Substitutions in a minibinder directed at a bacterial Hpt domain

The target, a bacterial Hpt domain-containing protein, has the sequence: MPRVTIDPDLADLVPGYLGNRRADVDRIGAALAVSDFATVRRLGHSMKGTGGGYGFDEITRLGGGIEDAALVTDADTVRALNSELAHYLAVVEVDYGAASVFPDRPS

The starting design, a 64-residue minibinder, has the sequence: MRSRRELRRIARSYLSDEFAEEFFELIERLSPPIIDAIARLLYRNGGFLDEETILDFVDDAQNQ

Here is the predicted structure of the unmutated complex.
């Protein structure tokens, strides 16, 4: 099972972030159904751009692939990557390891 | 909060004036813990900051 270690200072945001990415899977599917590759590209770009901040390198990779496929209107590749994204989001396990900490305040 | 100050500095560095004002309005409505988390996200994202990505981080945090 994929396991990701994330900065504990981000813990309050991670469930919402992943929930939004699950909603993006549905949005990508809907956009494909009407050949709206501009929407697919934008959603892929957002995943590519935001995954690294959290530490979800796989979301970054899949988002970049979806963006690239949308730019060339490759619906089959978008669909395959979107299915891979849905699976990842269903099975990913998150733990909160120690961040590199410069204490600004006591906990 | 120092995190708000940092976010304003980043916004001025990466966003056009029009989008910077939109960003300032958005962050004024967010709680201090969320502002701190967004600042940390932007710091960690490093060299992959662009206008759309910065706004996407804020949008995701609002949908908590």

The site is largely helical. The binder's third helix lies against target Asp9, Leu10 and Leu13, while its fourth crosses target Gly49, Thr50 and Tyr54 and reaches Tyr17, Asn20 and Arg21. All structures and effects on binding described here are computed, and none has been measured.

Each round alters the working design, the best so far. The first puts tyrosine in place of Arg40 and glutamine in place of both Arg44 and Glu52, and predicted binding appears diminished. The variant cannot be placed reliably, but losing the Arg40 salt bridge to target Asp9 and the Arg44 hydrogen bond to target Gly53 may contribute.

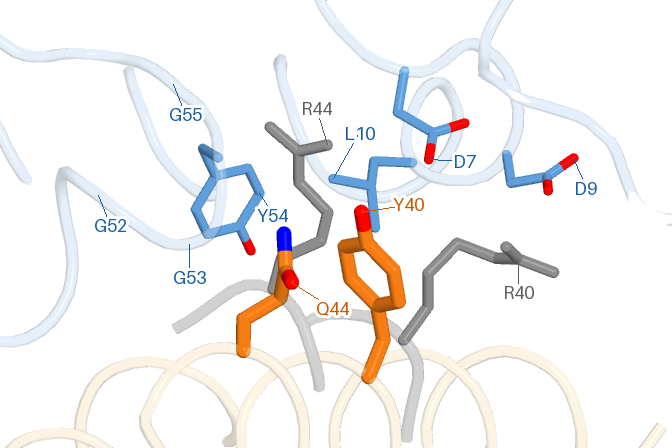
Tyr40 and Gln44 overlaid on the earlier pose near target Asp7, Asp9 and Gly53, with old side chains gray, new ones orange and target residues blue. In every panel, a dashed line is a polar contact in that particular model; a bond that most other predictions lack is treated as absent in the text.

Swapping in glutamine for Glu52 and serine for Asp60 is expected to leave an equally good binder, and neither is kept. Ser60 gives up the bonds to target Asn20 and Arg21. Binder Asp56 takes over the Arg21 salt bridge and Gln52 bonds to the backbone of target Arg42, which may compensate.

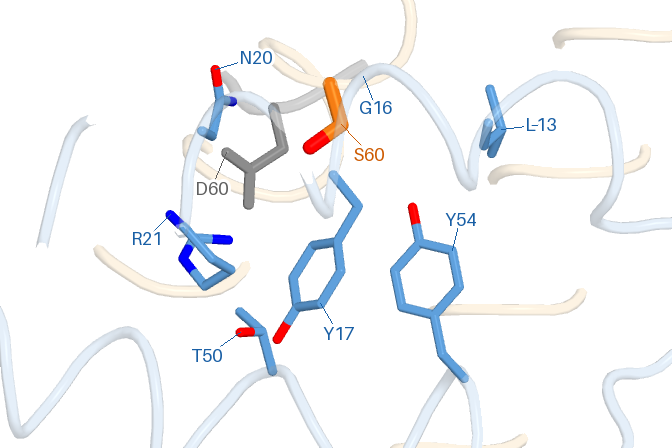
Serine in place of Asp60, near target Tyr17, Asn20 and Arg21.

The model suggests that lysine in place of Ile34 leaves affinity higher than before, and it enters the working design. Both side chains rest against target Leu13, which binder Ile38 now also contacts. Lysine may preserve nonpolar contact through its long stem while bringing positive charge near target Asp12, although no salt bridge appears.

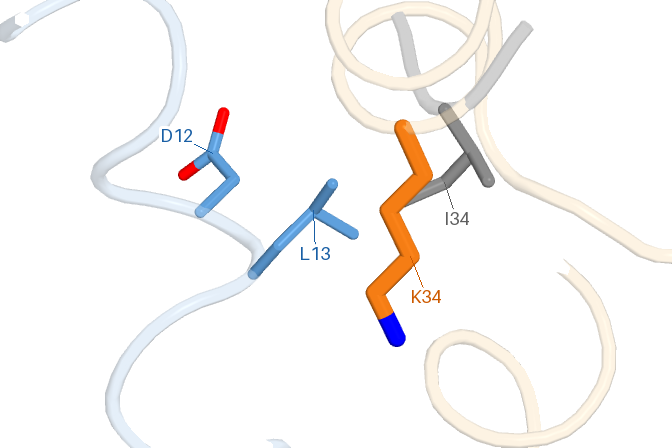
Lysine in place of Ile34, beside target Asp12 and Leu13.

With histidine in place of Arg40 and tyrosine in place of Phe57, the modeled interaction gains strength, and both are retained. His40 trades the salt bridge with target Asp9 for a hydrogen bond to Asp7. Tyr57 stays against target Thr50 and Tyr54 and adds hydrogen bonds to the backbone of Thr50 and Gly53. A hydroxyl plausibly suits this glycine-rich stretch, where backbone is accessible, but either substitution could supply the gain.

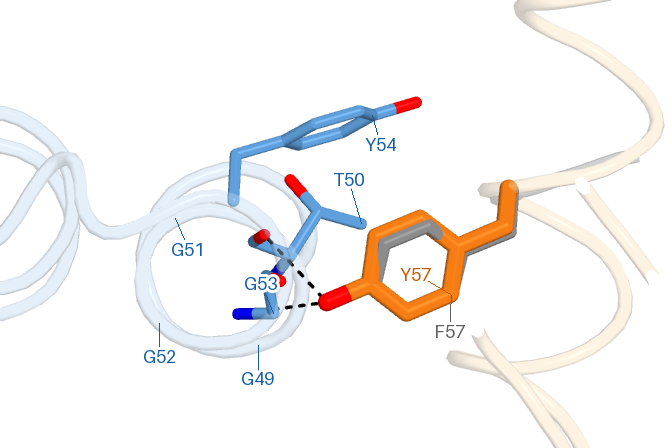
Tyrosine in place of Phe57, beside target Thr50, Gly53 and Tyr54.

If tyrosine is introduced in place of Gln64, the target is predicted to find the binder an essentially unchanged partner, so glutamine stays. This terminal residue still touches target Gly16, and its lost hydrogen bond to the Leu13 backbone seems dispensable.

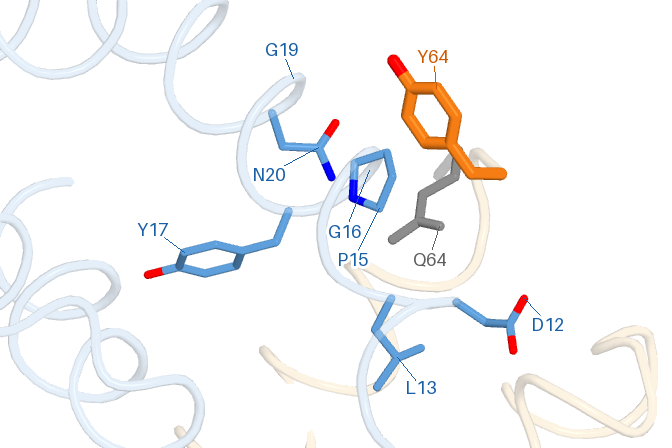
Tyrosine in place of Gln64, near target Leu13 and Gly16.

With lysine in place of His40 and alanine in place of Gly46, computed binding appears enhanced, and both are carried forward. Where histidine offers a hydrogen bond, Lys40 forms salt bridges with target Asp7 and Asp9. Charge pairing is a likely explanation, though Ala46, which makes no lasting target contact, could stabilize the third helix.

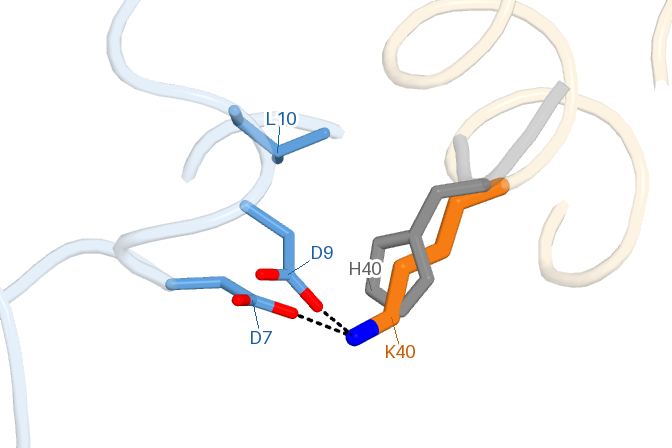
Lysine in place of His40, beside target Asp7, Asp9 and Leu10.

Swapping in lysine for Ile38 and glutamate for Gln64 is predicted to leave a far weaker binder, and the pair is dropped. Lys38 still meets target Leu13 but brings charge to a nonpolar contact, while Glu64 leaves target Gly16. Binder Asp60 also loses its bonds to target Asn20 and Arg21, so the cost may be spread across the site.

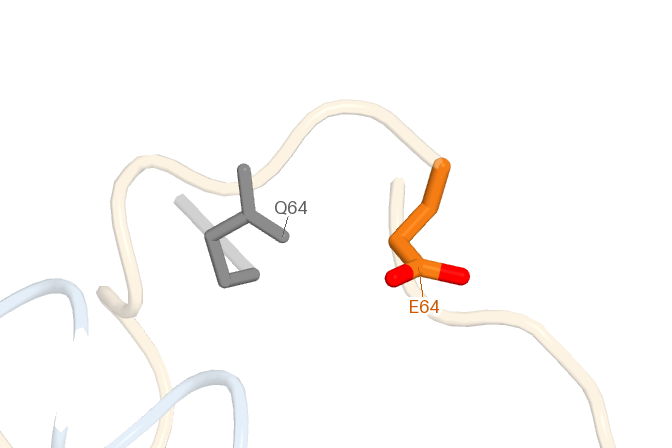
Glutamate in place of Gln64, with the earlier binder overlaid on the new pose and no target residue close enough to draw.

The model suggests that isoleucine in place of Arg44 and tyrosine in place of Asp60 leave affinity much lower, and both are discarded. Salt bridges from Arg44 to target Asp7 and from Asp60 to target Arg21 disappear, as do the Tyr57 hydrogen bonds to target Thr50 and Gly53. Tyr60 packs broadly and bonds to target Ser46, apparently without repaying these losses.

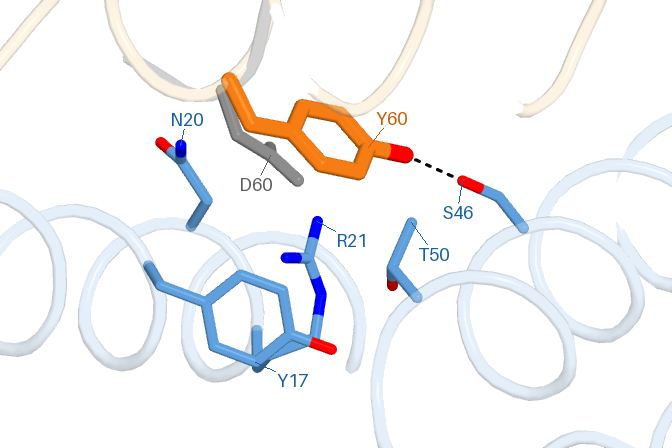
Tyrosine in place of Asp60, among target Tyr17, Asn20, Arg21, Ser46 and Thr50.

With serine in place of Met1, threonine in place of Ser31 and leucine in place of Ile35, the predicted interaction gains strength, and this variant becomes the working design. None of these positions holds a steady target contact before or after, so the contacts do not explain the gain.

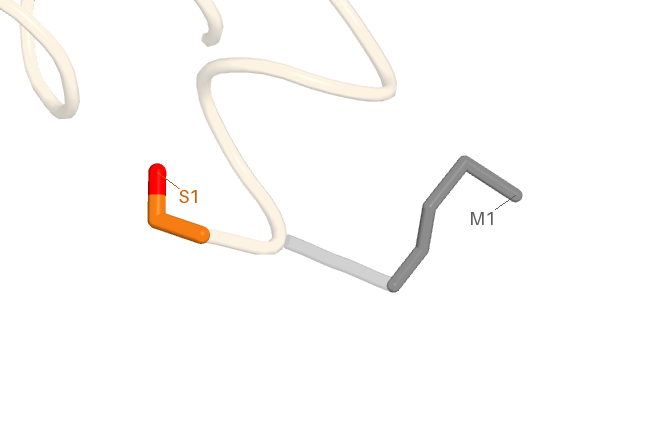
Serine in place of Met1, with the earlier binder overlaid on the new pose and no target residue nearby.

If alanine is introduced in place of Val58, the target is expected to find the binder a looser partner, so valine remains. Neither residue engages the target directly. The smaller side chain may support the fourth helix less well, as binder Tyr57 loses a hydrogen bond to target Gly49; binder Ile38 and Arg44 also release target Leu13 and Asp7.

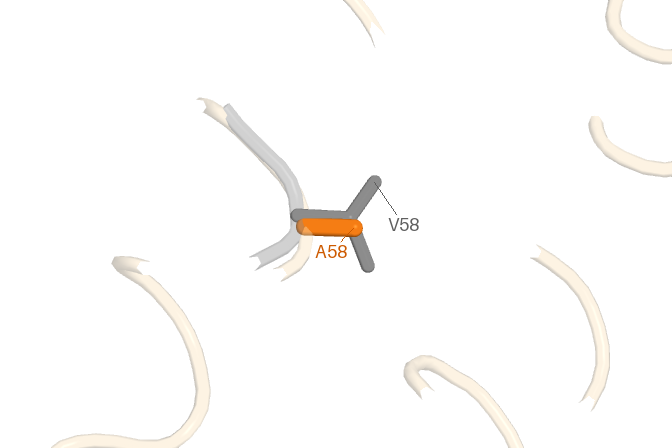
Alanine in place of Val58, with no target residue nearby.

With arginine in place of binder Glu21 and leucine in place of Ile38, predicted binding appears unaffected, and neither is adopted. Position 21, in the second helix, lies off the interface, and leucine preserves isoleucine's nonpolar contact with target Leu13.

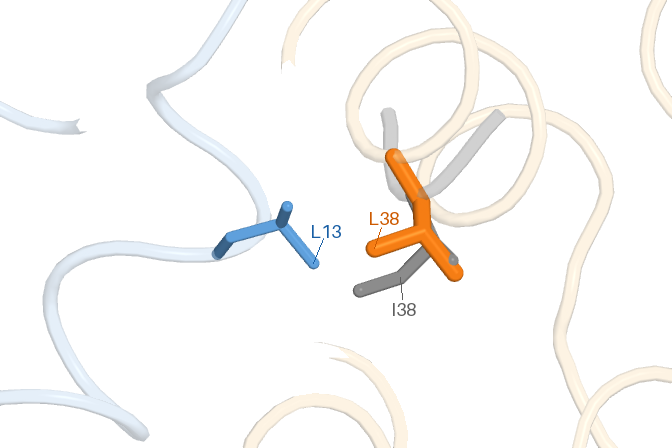
Leucine in place of Ile38, beside target Leu13.

Swapping in leucine for Ile38, aspartate for Asn45 and alanine for Val58 is predicted to leave about as good a binder, and the working design stands. Leu38 only grazes target Leu13, and Asp45 loses a marginal contact with target Gly53. New hydrogen bonds from binder Asn63 and Gln64 to target Asn20 and Leu13 may offset the cost that Ala58 carries alone.

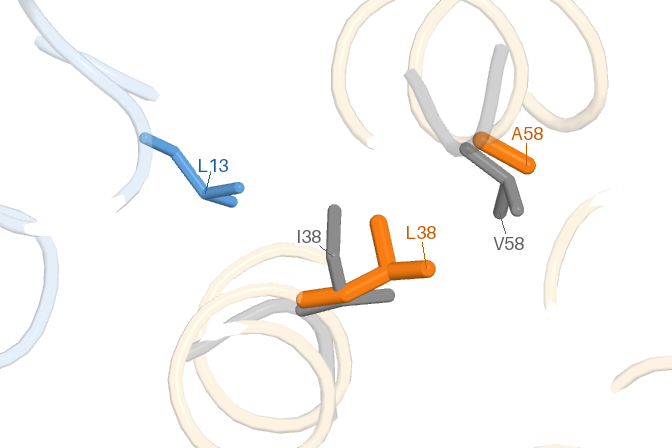
Leucine in place of Ile38 and alanine in place of Val58, with target Leu13.

The model suggests that isoleucine in place of Phe24 and glutamine in place of Pro32 leave affinity about where it was, and they are not kept. Neither position engages the target consistently, and the interface contacts are unchanged.

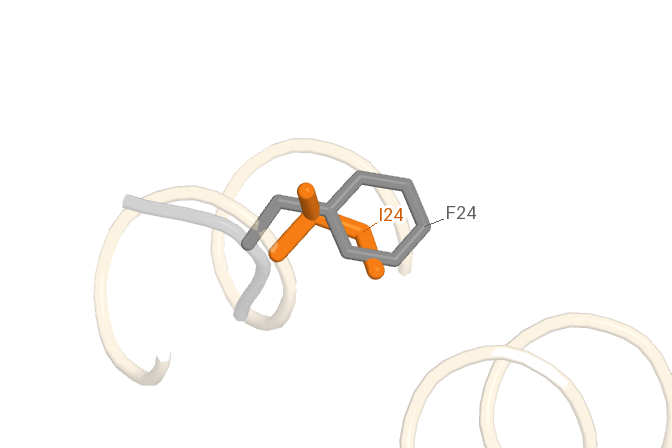
Isoleucine in place of Phe24, with no target residue nearby.

With aspartate in place of Leu49 and glycine in place of Asp60, the modeled interaction loses considerable strength, and the variant is set aside. Loop residue 49 loses only a faint contact with target Gly49. Gly60 makes a backbone hydrogen bond with target Asn20 but cannot lean on Tyr17 or pair with Arg21, and may also loosen the helix, making it the likelier cause.

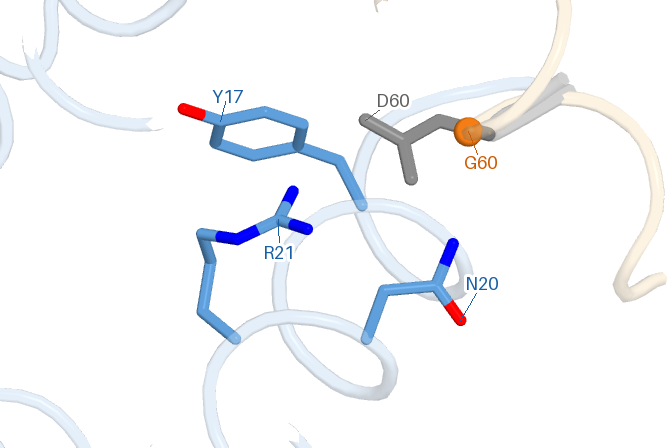
Glycine in place of Asp60, near target Tyr17, Asn20 and Arg21.

If tyrosine is introduced in place of both Lys34 and Ala37, the target is predicted to find the binder a much looser partner, and neither is retained. Both rings touch target Leu13, and Tyr37 bonds to target Asp12 but loses alanine's contact with Leu10. The binder shifts and its Arg44 parts from target Asp7, suggesting too much bulk for this face.

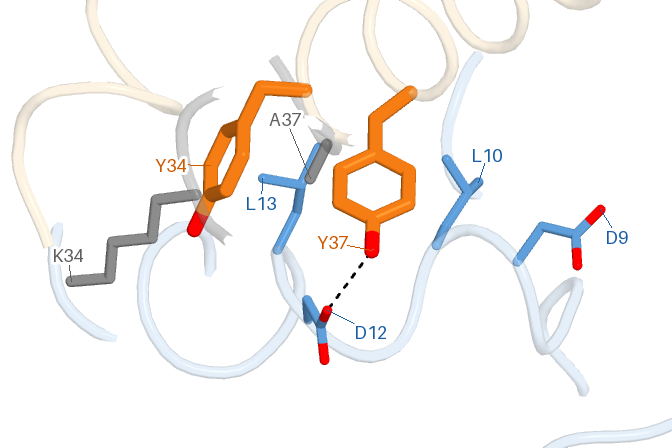
Tyrosines in place of Lys34 and Ala37, near target Asp9, Leu10, Asp12 and Leu13.

With phenylalanine in place of Ile38 and lysine in place of Asn45, computed binding appears greatly diminished, and both are rejected. Phe38 still meets target Leu13, and Lys45 lies more fully against target Gly53. However, binder Ala37, Lys40 and Asp50 lose contacts with target Leu10, Asp7 and His45, respectively, perhaps because the larger side chains disturb the fit.

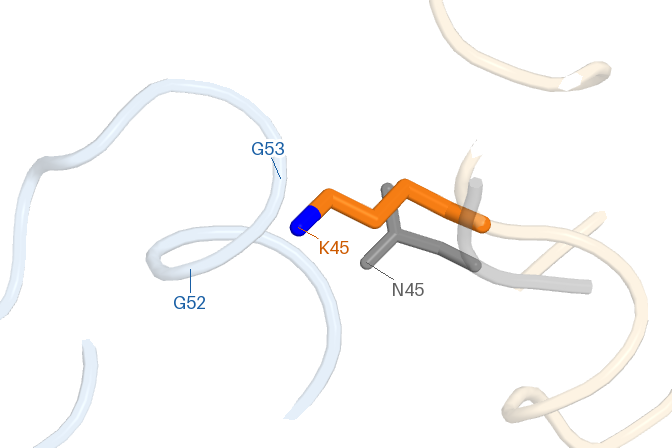
Lysine in place of Asn45, beside target Gly52 and Gly53.

The best design comes from the ninth round and is predicted to bind far better than the start. It carries Ser1, Thr31, Lys34, Leu35, Lys40, Ala46 and Tyr57, giving the sequence: SRSRRELRRIARSYLSDEFAEEFFELIERLTPPKLDAIAKLLYRNAGFLDEETILDYVDDAQNQ

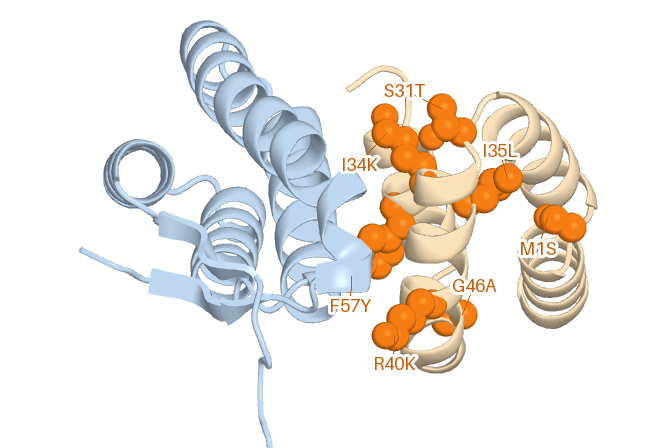
The final complex, with the target pale blue, the binder pale orange and side chains that differ from the start as orange spheres.

The predictions favor a third helix that presents positive charge, from Lys40 and Arg44, to the acidic patch of target Asp7 and Asp9. Beside it, small Ala37 and aliphatic Ile38 and Leu41 cover target Leu10, Leu13 and Tyr54, with leucine tolerated at 38. Lysine at 34 is the only gain isolated by a single substitution. On the fourth helix, they favor a tyrosine at 57 that bonds to the backbone of target Gly49, Thr50 and Gly53, and an aspartate at 60 facing target Asn20 and Arg21. Binder Asp50 and Asp56 add hydrogen bonds to target His45 and Ser46.

The predictions disfavor leaving target Arg21 without an acidic partner, crowding binder positions 34 and 37 with rings, and placing lysine or phenylalanine at 38, although each caution rests on combined substitutions. Positions off the interface also appear to matter, since shortening binder Val58 to alanine alone lowers predicted affinity.